# Designing a minibinder against a CRP-like cAMP-binding protein

The starting design was a minibinder of 63 residues with three helices, and it had no reliably defined position on its target, a CRP-like cAMP-binding protein from Actinopolymorpha. All structures and binding effects described here were computed, and none was measured.

Target sequence: MDSKEMAEFAGHPILNGLRDDLLASLAAHARTIRFPAETRIFDEGQVADRFWLVCDGQVALDLHVPGRGMLLVDTVSPGAVLGWSWLFPPYRWRFGATAAAPTRAMEIAAGPVRELAENDAEFGRATYQRLSEVAVGRLQATRLRLLDVDVEAAERPSSA

Starting binder: SDFSFRGLPNFEEVAILAFLLKKLKKLLGPEDYDRIFEIIAFELGVSPDELNEFINEYSRFIH

Backbone model:
Amino acid sequence: MDSKEMAEFAGHPILNGLRDDLLASLAAHARTIRFPAETRIFDEGQVADRFWLVCDGQVALDLHVPGRGMLLVDTVSPGAVLGWSWLFPPYRWRFGATAAAPTRAMEIAAGPVRELAENDAEFGRATYQRLSEVAVGRLQATRLRLLDVDVEAAERPSSA
Amino acid sequence: SDFSFRGLPNFEEVAILAFLLKKLKKLLGPEDYDRIFEIIAFELGVSPDELNEFINEYSRFIH
């Protein structure tokens, strides 16, 4: 990873404020990757062995809901995390992901991050606290989006 | 439907949060953890008891 890539990596909202040695350890397991528009990035049920920090573009998350088909459950924008199921067993994706536009991201191997979080208390505290903040925002957005879909599916809007 | 995590799309988000809070509880003192827990419940628009119920339901499924 060259100096410009490292500066962008360290400045990503999820990584901002981490110690330089922890950032260097993460950067050793990261690479820049590009997804053309409409690229399927992962399917529900596949092994979650990596995640991405979105730098540019947009990713659509989908979920199969019995009786409802495939639903758009969220979009992932620059500055956000793509992929969360790597955190907990069984380490399999619970959503599908597709690039909604040409997308550039930092791809990070999940195994080394889990190891760092378990073996370095400062890294674990900083990482889990930041991820908790992001997860709260994602949970709120997903709940609101699903409520909108349920209302639309149950009835036509009577007023715009 | 109710907030049963079975069959609801927000199950993964609750699972993520439950896992992260469990890790934070081991890394933070009880006062700092309780403060973060209450802030998260407030931001989600649920009571702390409701947040506990969601987390406990998830914990049964992963153990």
């Amino acid at each position: 990873m060259d100096s410009k890539e490292m500066a962008e990596f360290a400045g990503h909202p999820i990584l901002n404020g981490l110690r330089d040695d922890l950032l260097a350890s993460l950067a050793a397991h990261a690479r820049t990757i590009r997804f053309p528009a409409e690229t399927r990035i992962f399917d529900e049920g596949q092994v979650a062995d990596r995640f991405w920090l979105v730098c540019d573009g947009q990713v659509a998350l989908d979920l199969h809901v019995p009786g409802r088909g495939m639903l758009l459950v969220d979009t992932v924008s620059p500055g956000a995390v793509l992929g969360w199921s790597w955190l907990f067993p069984p380490y399999r994706w619970r959503f599908g992901a597709t690039a909604a536009a040409p997308t550039r991201a930092m791809e990070i191997a999940a195994g080394p991050v889990r190891e760092l979080a378990e073996n370095d208390a400062e890294f674990g505290r900083a990482t889990y606290q930041r991820l908790s903040e992001v997860a709260v925002g994602r949970l709120q957005a997903t709940r609101l989006r699903l409520l909108d879909v349920d209302v639309e599916a149950a009835e036509r809007p009577s007023s715009a | 439907s109710d907030f049963s995590f079975r069959g609801l799309p927000n199950f993964e988000e609750v699972a993520i949060l439950a896992f992260l809070l469990k890790k934070l509880k081991k890394l933070l003192g009880p006062e700092d953890y309780d403060r973060i827990f209450e802030i998260i419940a407030f931001e989600l628009g649920v009571s702390p008891d409701e947040l506990n119920e969601f987390i406990n339901e998830y914990s049964r499924f992963i153990h």

Each candidate was built on the best design so far, called the current lead, and compared with it. Changed positions always belong to the binder.

## V to F at position 46

Binder V46 lay in a loop and had no dependable contacts. When F was introduced there, predicted binding held about steady. The binder still lacked a settled pose, and the change was dropped.

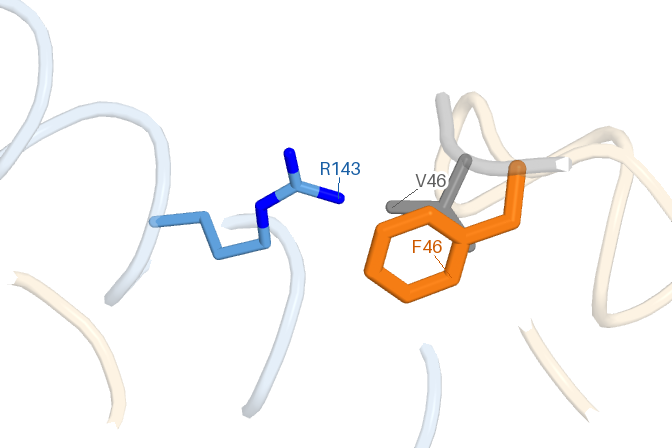
V to F at position 46 near target R143, with the old side chain in gray, the new one in orange and target residues in blue. Each close-up shows one of several predicted models, with close polar atoms joined by dashes; the description keeps to bonds found in a majority of the models.

## Y to M at position 58

Binder Y58, in helix 3, also had no assignable partner. With M in its place, the candidate was predicted to bind about as strongly as the current lead. Its placement remained uncertain, and Y stayed.

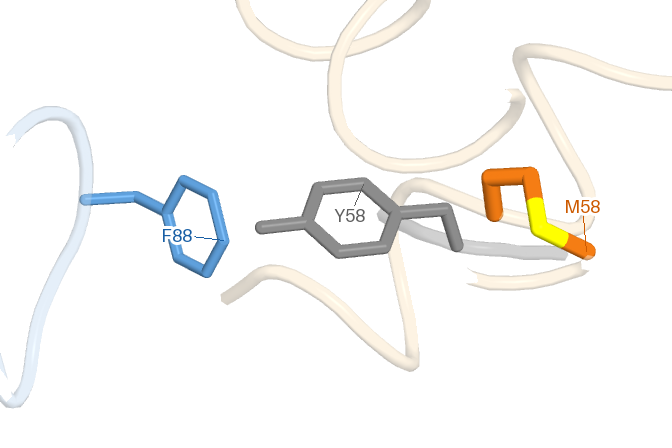
Y to M at position 58, with target F88.

## L to F at position 20

Binder L20 sat in helix 1, again without defined contacts. The change to F probably left the binder holding the target less tightly, according to the prediction. With no trustworthy pose to explain why, L was retained.

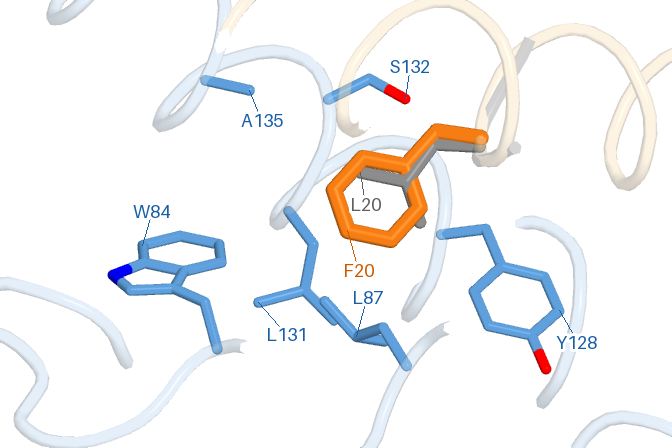
L to F at position 20, with target W84, L87, Y128 and L131.

## E to L at position 13

Binder E13 was a charged residue of helix 1 with no established partner. Under the change to L, predicted binding was better, and this candidate became the lead.

The binder now had a defined pose, with L13 against target R138 and L139. Leucine probably suited this spot because it can pack against nonpolar carbon atoms without the cost of burying a charge.

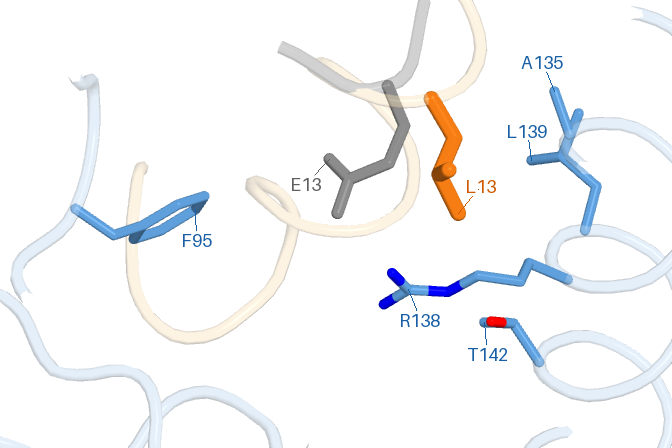
E to L at position 13, with target A135, R138 and L139.

## I to N at position 36

Binder I36, in helix 2, only grazed target Q129. The change to N was predicted to enhance affinity and was carried forward. N36 formed a hydrogen bond to Q129, so the gain plausibly came from giving a polar amide a matching partner.

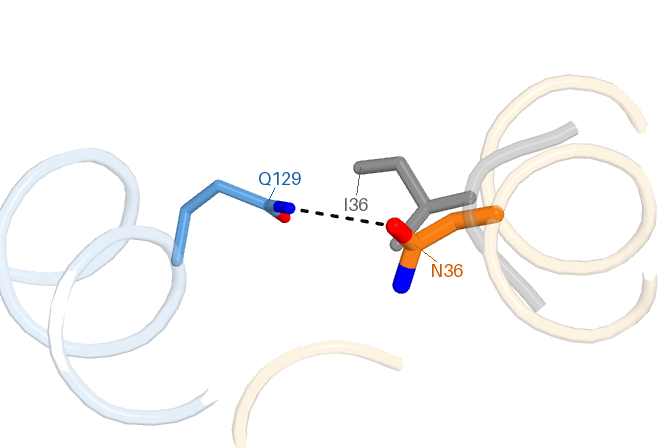
I to N at position 36, with target Q129.

## K to R at position 23

Binder K23, in helix 1, formed a salt bridge with target E118 and rested on Y128. When R was introduced, predicted binding declined, so K stayed.

R23 still touched Y128 but lost the salt bridge, suggesting that the shape of the charged group mattered. Elsewhere, binder E43 reached target V136, and binder H63 left target P89.

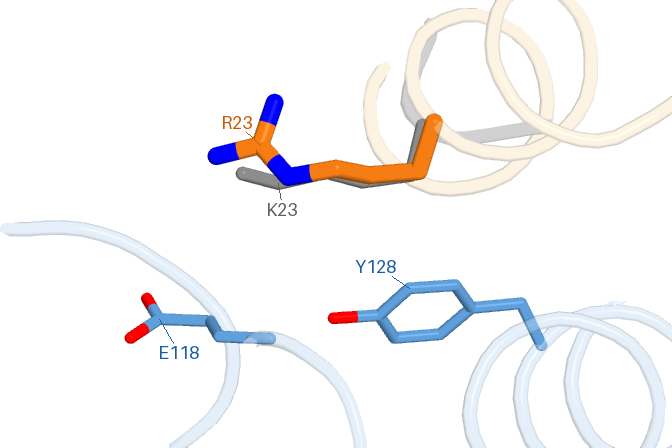
K to R at position 23, with target E118 and Y128.

## H to V at position 63

Binder H63, the terminal residue, lay against target P89. The candidate with V was expected to bind about as strongly as the current lead and was not kept. The pose shifted, but V63 also touched P89, so this contact apparently did not require histidine.

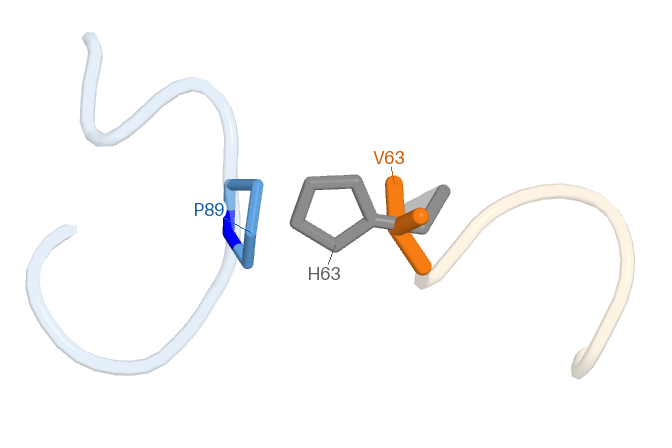
H to V at position 63, with target P89.

## V to E at position 14

Binder V14, in helix 1, packed against target L139. In the model, E probably left binding about as tight as before, and the lead stood.

E14 still touched L139, perhaps through its carbon stem. Binder L13 gained target W84 and binder L17 gained L139, while the contact between binder H63 and target P89 disappeared.

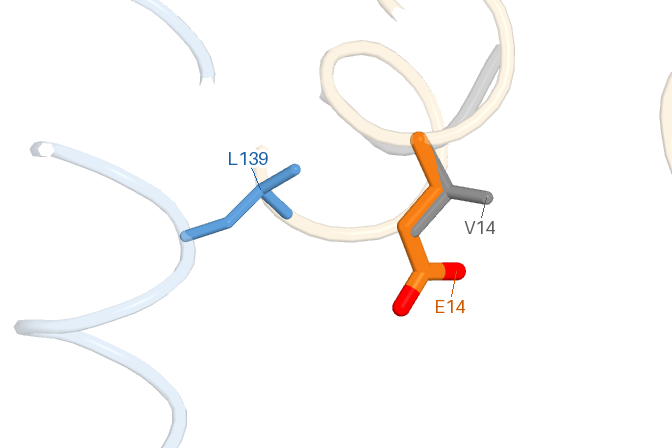
V to E at position 14, with target L139.

## N to D at position 36

Binder N36 was hydrogen bonded to target Q129. Under the change to D, predicted binding was far worse, and N was retained.

D36 kept that bond, and only the contact of binder H63 with target P89 was lost, as had just happened without penalty. The contacts therefore did not explain the drop. A negative charge may have been costly in a place that accepted a neutral amide.

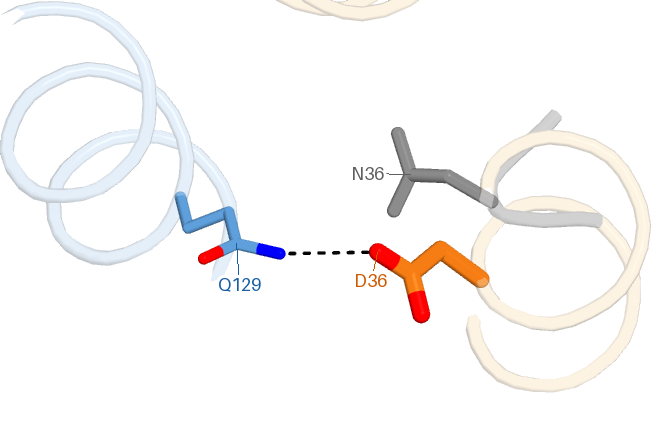
N to D at position 36, with target Q129.

## L to I at position 13, L to F at position 27 and I to W at position 40

In helix 1, binder L13 touched target R138 and L139, and binder L27 lay on target A121, G124, R125 and Y128. Binder I40, in helix 2, touched target V136. Together, the three changes were predicted to lower affinity and were discarded.

The pose shifted. I13 added target W84 and A135, F27 kept the same partners, and W40 added target S132 and E133. The wider contact may have come with a strained fit, but no single change could be blamed.

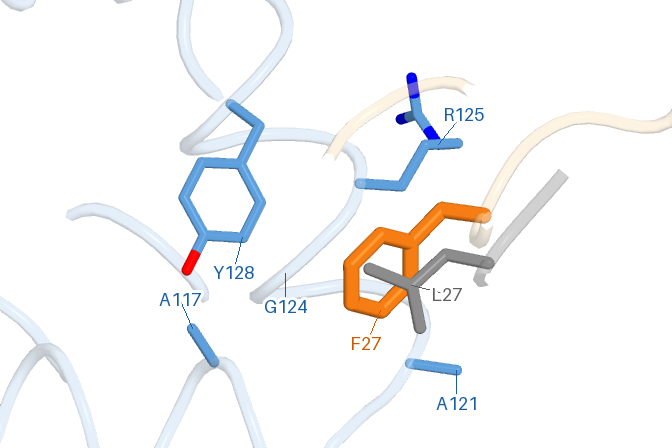
L to F at position 27, with target A121, G124, R125 and Y128.

## N to E at position 10

Binder N10, early in helix 1, touched target L139 and T142. When E was introduced, predicted binding improved, giving a new lead.

E10 lay against target L144 in a shifted pose. Binder P9 gained target F95 and binder L13 gained W84, while binder H63 left P89. No salt bridge appeared, so the benefit may have come from reseating helix 1 against the aromatic residues.

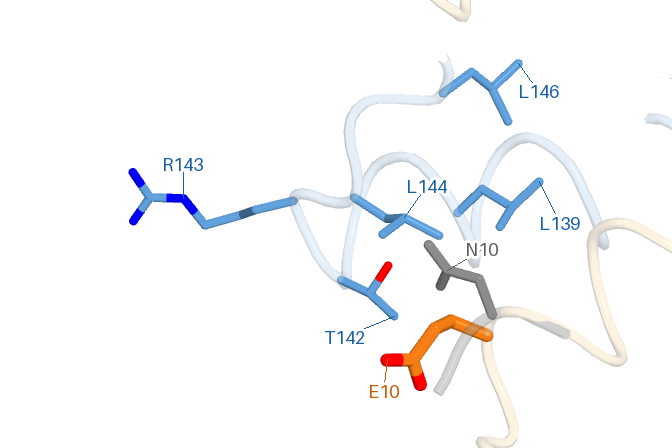
N to E at position 10, with target L139, T142 and L144.

## P to M at position 9, F to M at position 19 and E to F at position 50

In helix 1, binder P9 contacted target V73, D74 and F95, and binder F19 contacted target L87 and F88. Binder E50, in helix 3, just reached target L147. This candidate was predicted to bind less strongly than the current lead and was set aside.

M9 lost V73 and M19 lost L87, although F50 packed on target L146 and L147. As the pose moved, binder E12 exchanged a hydrogen bond to target S85 for a salt bridge with R94, and binder L13 left target W84 and A135. Looser packing along helix 1 was a plausible cause, though the changes were not tested separately.

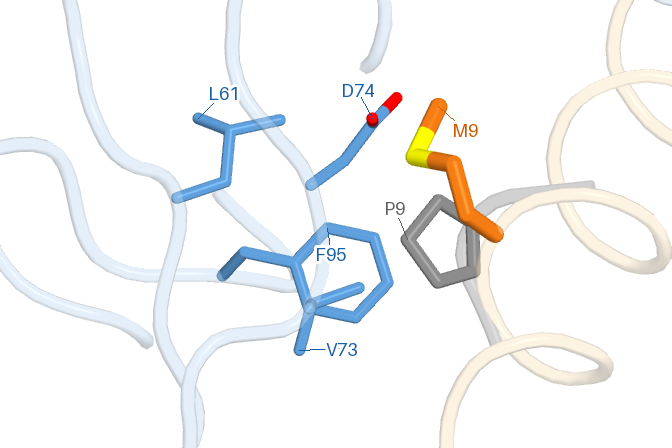
P to M at position 9, with target V73, D74 and F95.

## L to I at position 44

Binder L44, in helix 2, rested on target V136 and L139. The change to I probably loosened binding, as modelled, so L stayed.

I44 kept both partners and added a backbone hydrogen bond to target R143. The pose shifted, with binder L8 reaching target L63 and binder L13 losing W84. Isoleucine branches closer to the backbone than leucine does, which may have disturbed the fit.

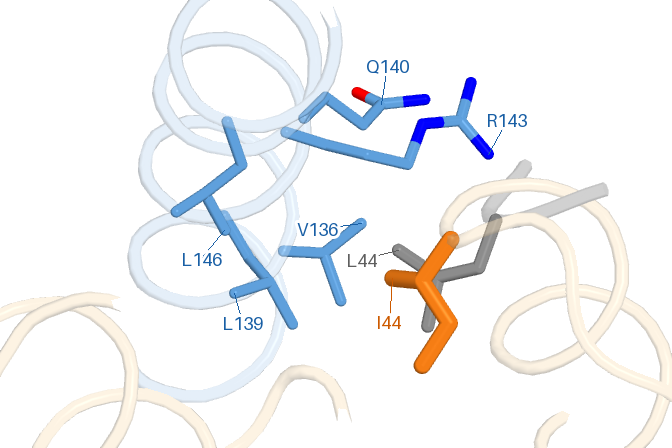
L to I at position 44, with target V136, L139 and R143.

## E to P at position 57

Binder E57, in helix 3, brushed target D150. Under the change to P, predicted binding was essentially unaffected, and the lead stood.

P57 had no consistent target contact. In the shifted pose, binder E12 gained a salt bridge with target R94, while binder P9 lost F95 and binder L13 lost W84 and A135. Position 57 seemed peripheral, and these gains and losses may have balanced.

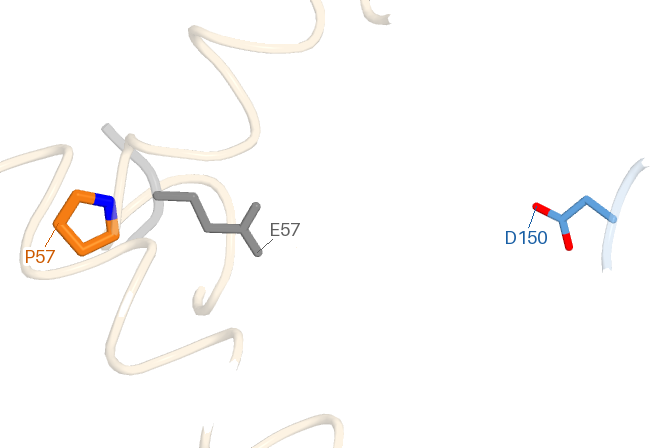
E to P at position 57, with target D150.

## I to N at position 16

Binder I16, in helix 1, packed against target W84 and F88. The change to N was predicted to lower affinity sharply and was discarded.

N16 touched only F88. The pose moved, with binder P9 losing target D74 and F95 and binder L13 losing W84, although binder F19 and L20 gained target P89 and F88, respectively. A polar amide was probably a poor match for this aromatic patch.

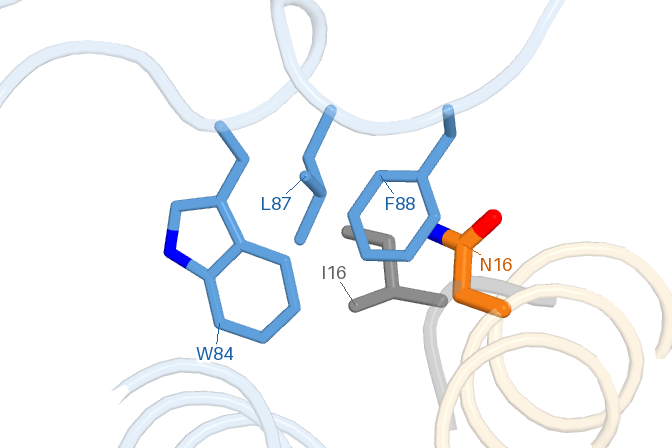
I to N at position 16, with target W84, L87 and F88.

## L to P at position 8, I to V at position 16 and L to N at position 28

Binder L8, in a loop, skimmed target F95, and binder I16 lay on target W84 and F88. Binder L28, in the loop after helix 1, touched target R125. When all three changes were introduced, predicted binding improved, and they were kept.

Each new residue had the same partners as the old one, so the contacts did not explain the gain or single out a change. Valine preserved nonpolar packing on both rings, while proline may have stiffened its loop and asparagine may have suited a partly exposed site.

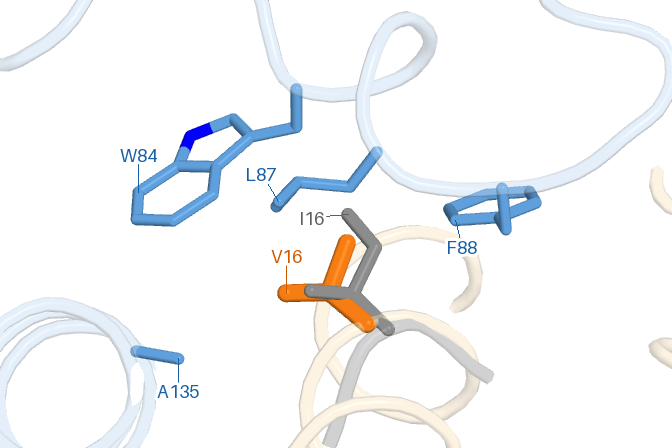
I to V at position 16, with target W84, L87 and F88.

## The resulting design

This last candidate was the best overall, with a confidently modelled interface and far better predicted binding than the start. It carried L to P at position 8, N to E at position 10, E to L at position 13, I to V at position 16, L to N at position 28 and I to N at position 36.

Final binder: SDFSFRGPPEFELVAVLAFLLKKLKKLNGPEDYDRNFEIIAFELGVSPDELNEFINEYSRFIH

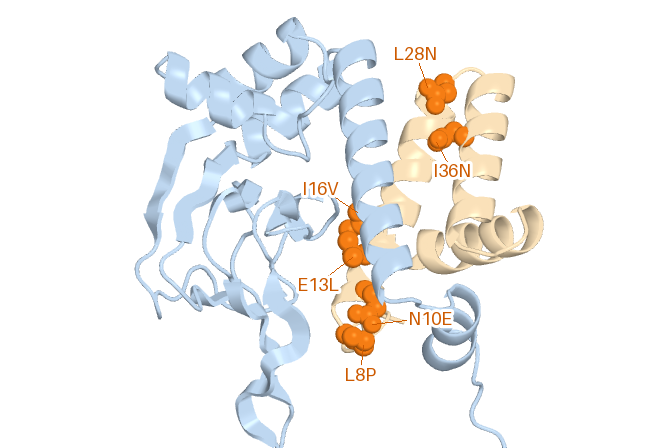
The whole final complex, with the target in pale blue, the binder in pale orange and side chains that differ from the start as orange spheres.

## What the predictions favored for this target

Helix 1 carried most of the interface, largely through nonpolar side chains. The predictions favored leucine at binder position 13, against target W84, A135, R138 and L139, and a branched nonpolar residue at 16, against target W84 and F88. Binder P9, F19, L20, L24 and L27 extended this surface, while I40 and L44 of helix 2 covered target V136. Helix 3 added packing around target L146 to D150.

The favored polar residues were lysine at binder position 23 for target E118, neutral asparagine at 36 for target Q129, and glutamate at 10 beside target T142 and L144. Positions 14, 57 and 63 tolerated the replacements tried.

The predictions argued most strongly against asparagine at 16 and aspartate at 36, and also against restoring glutamate at 13. Even the conservative choices of arginine at 23 and isoleucine at 44 weakened predicted binding, and added contacts alone did not reliably improve it.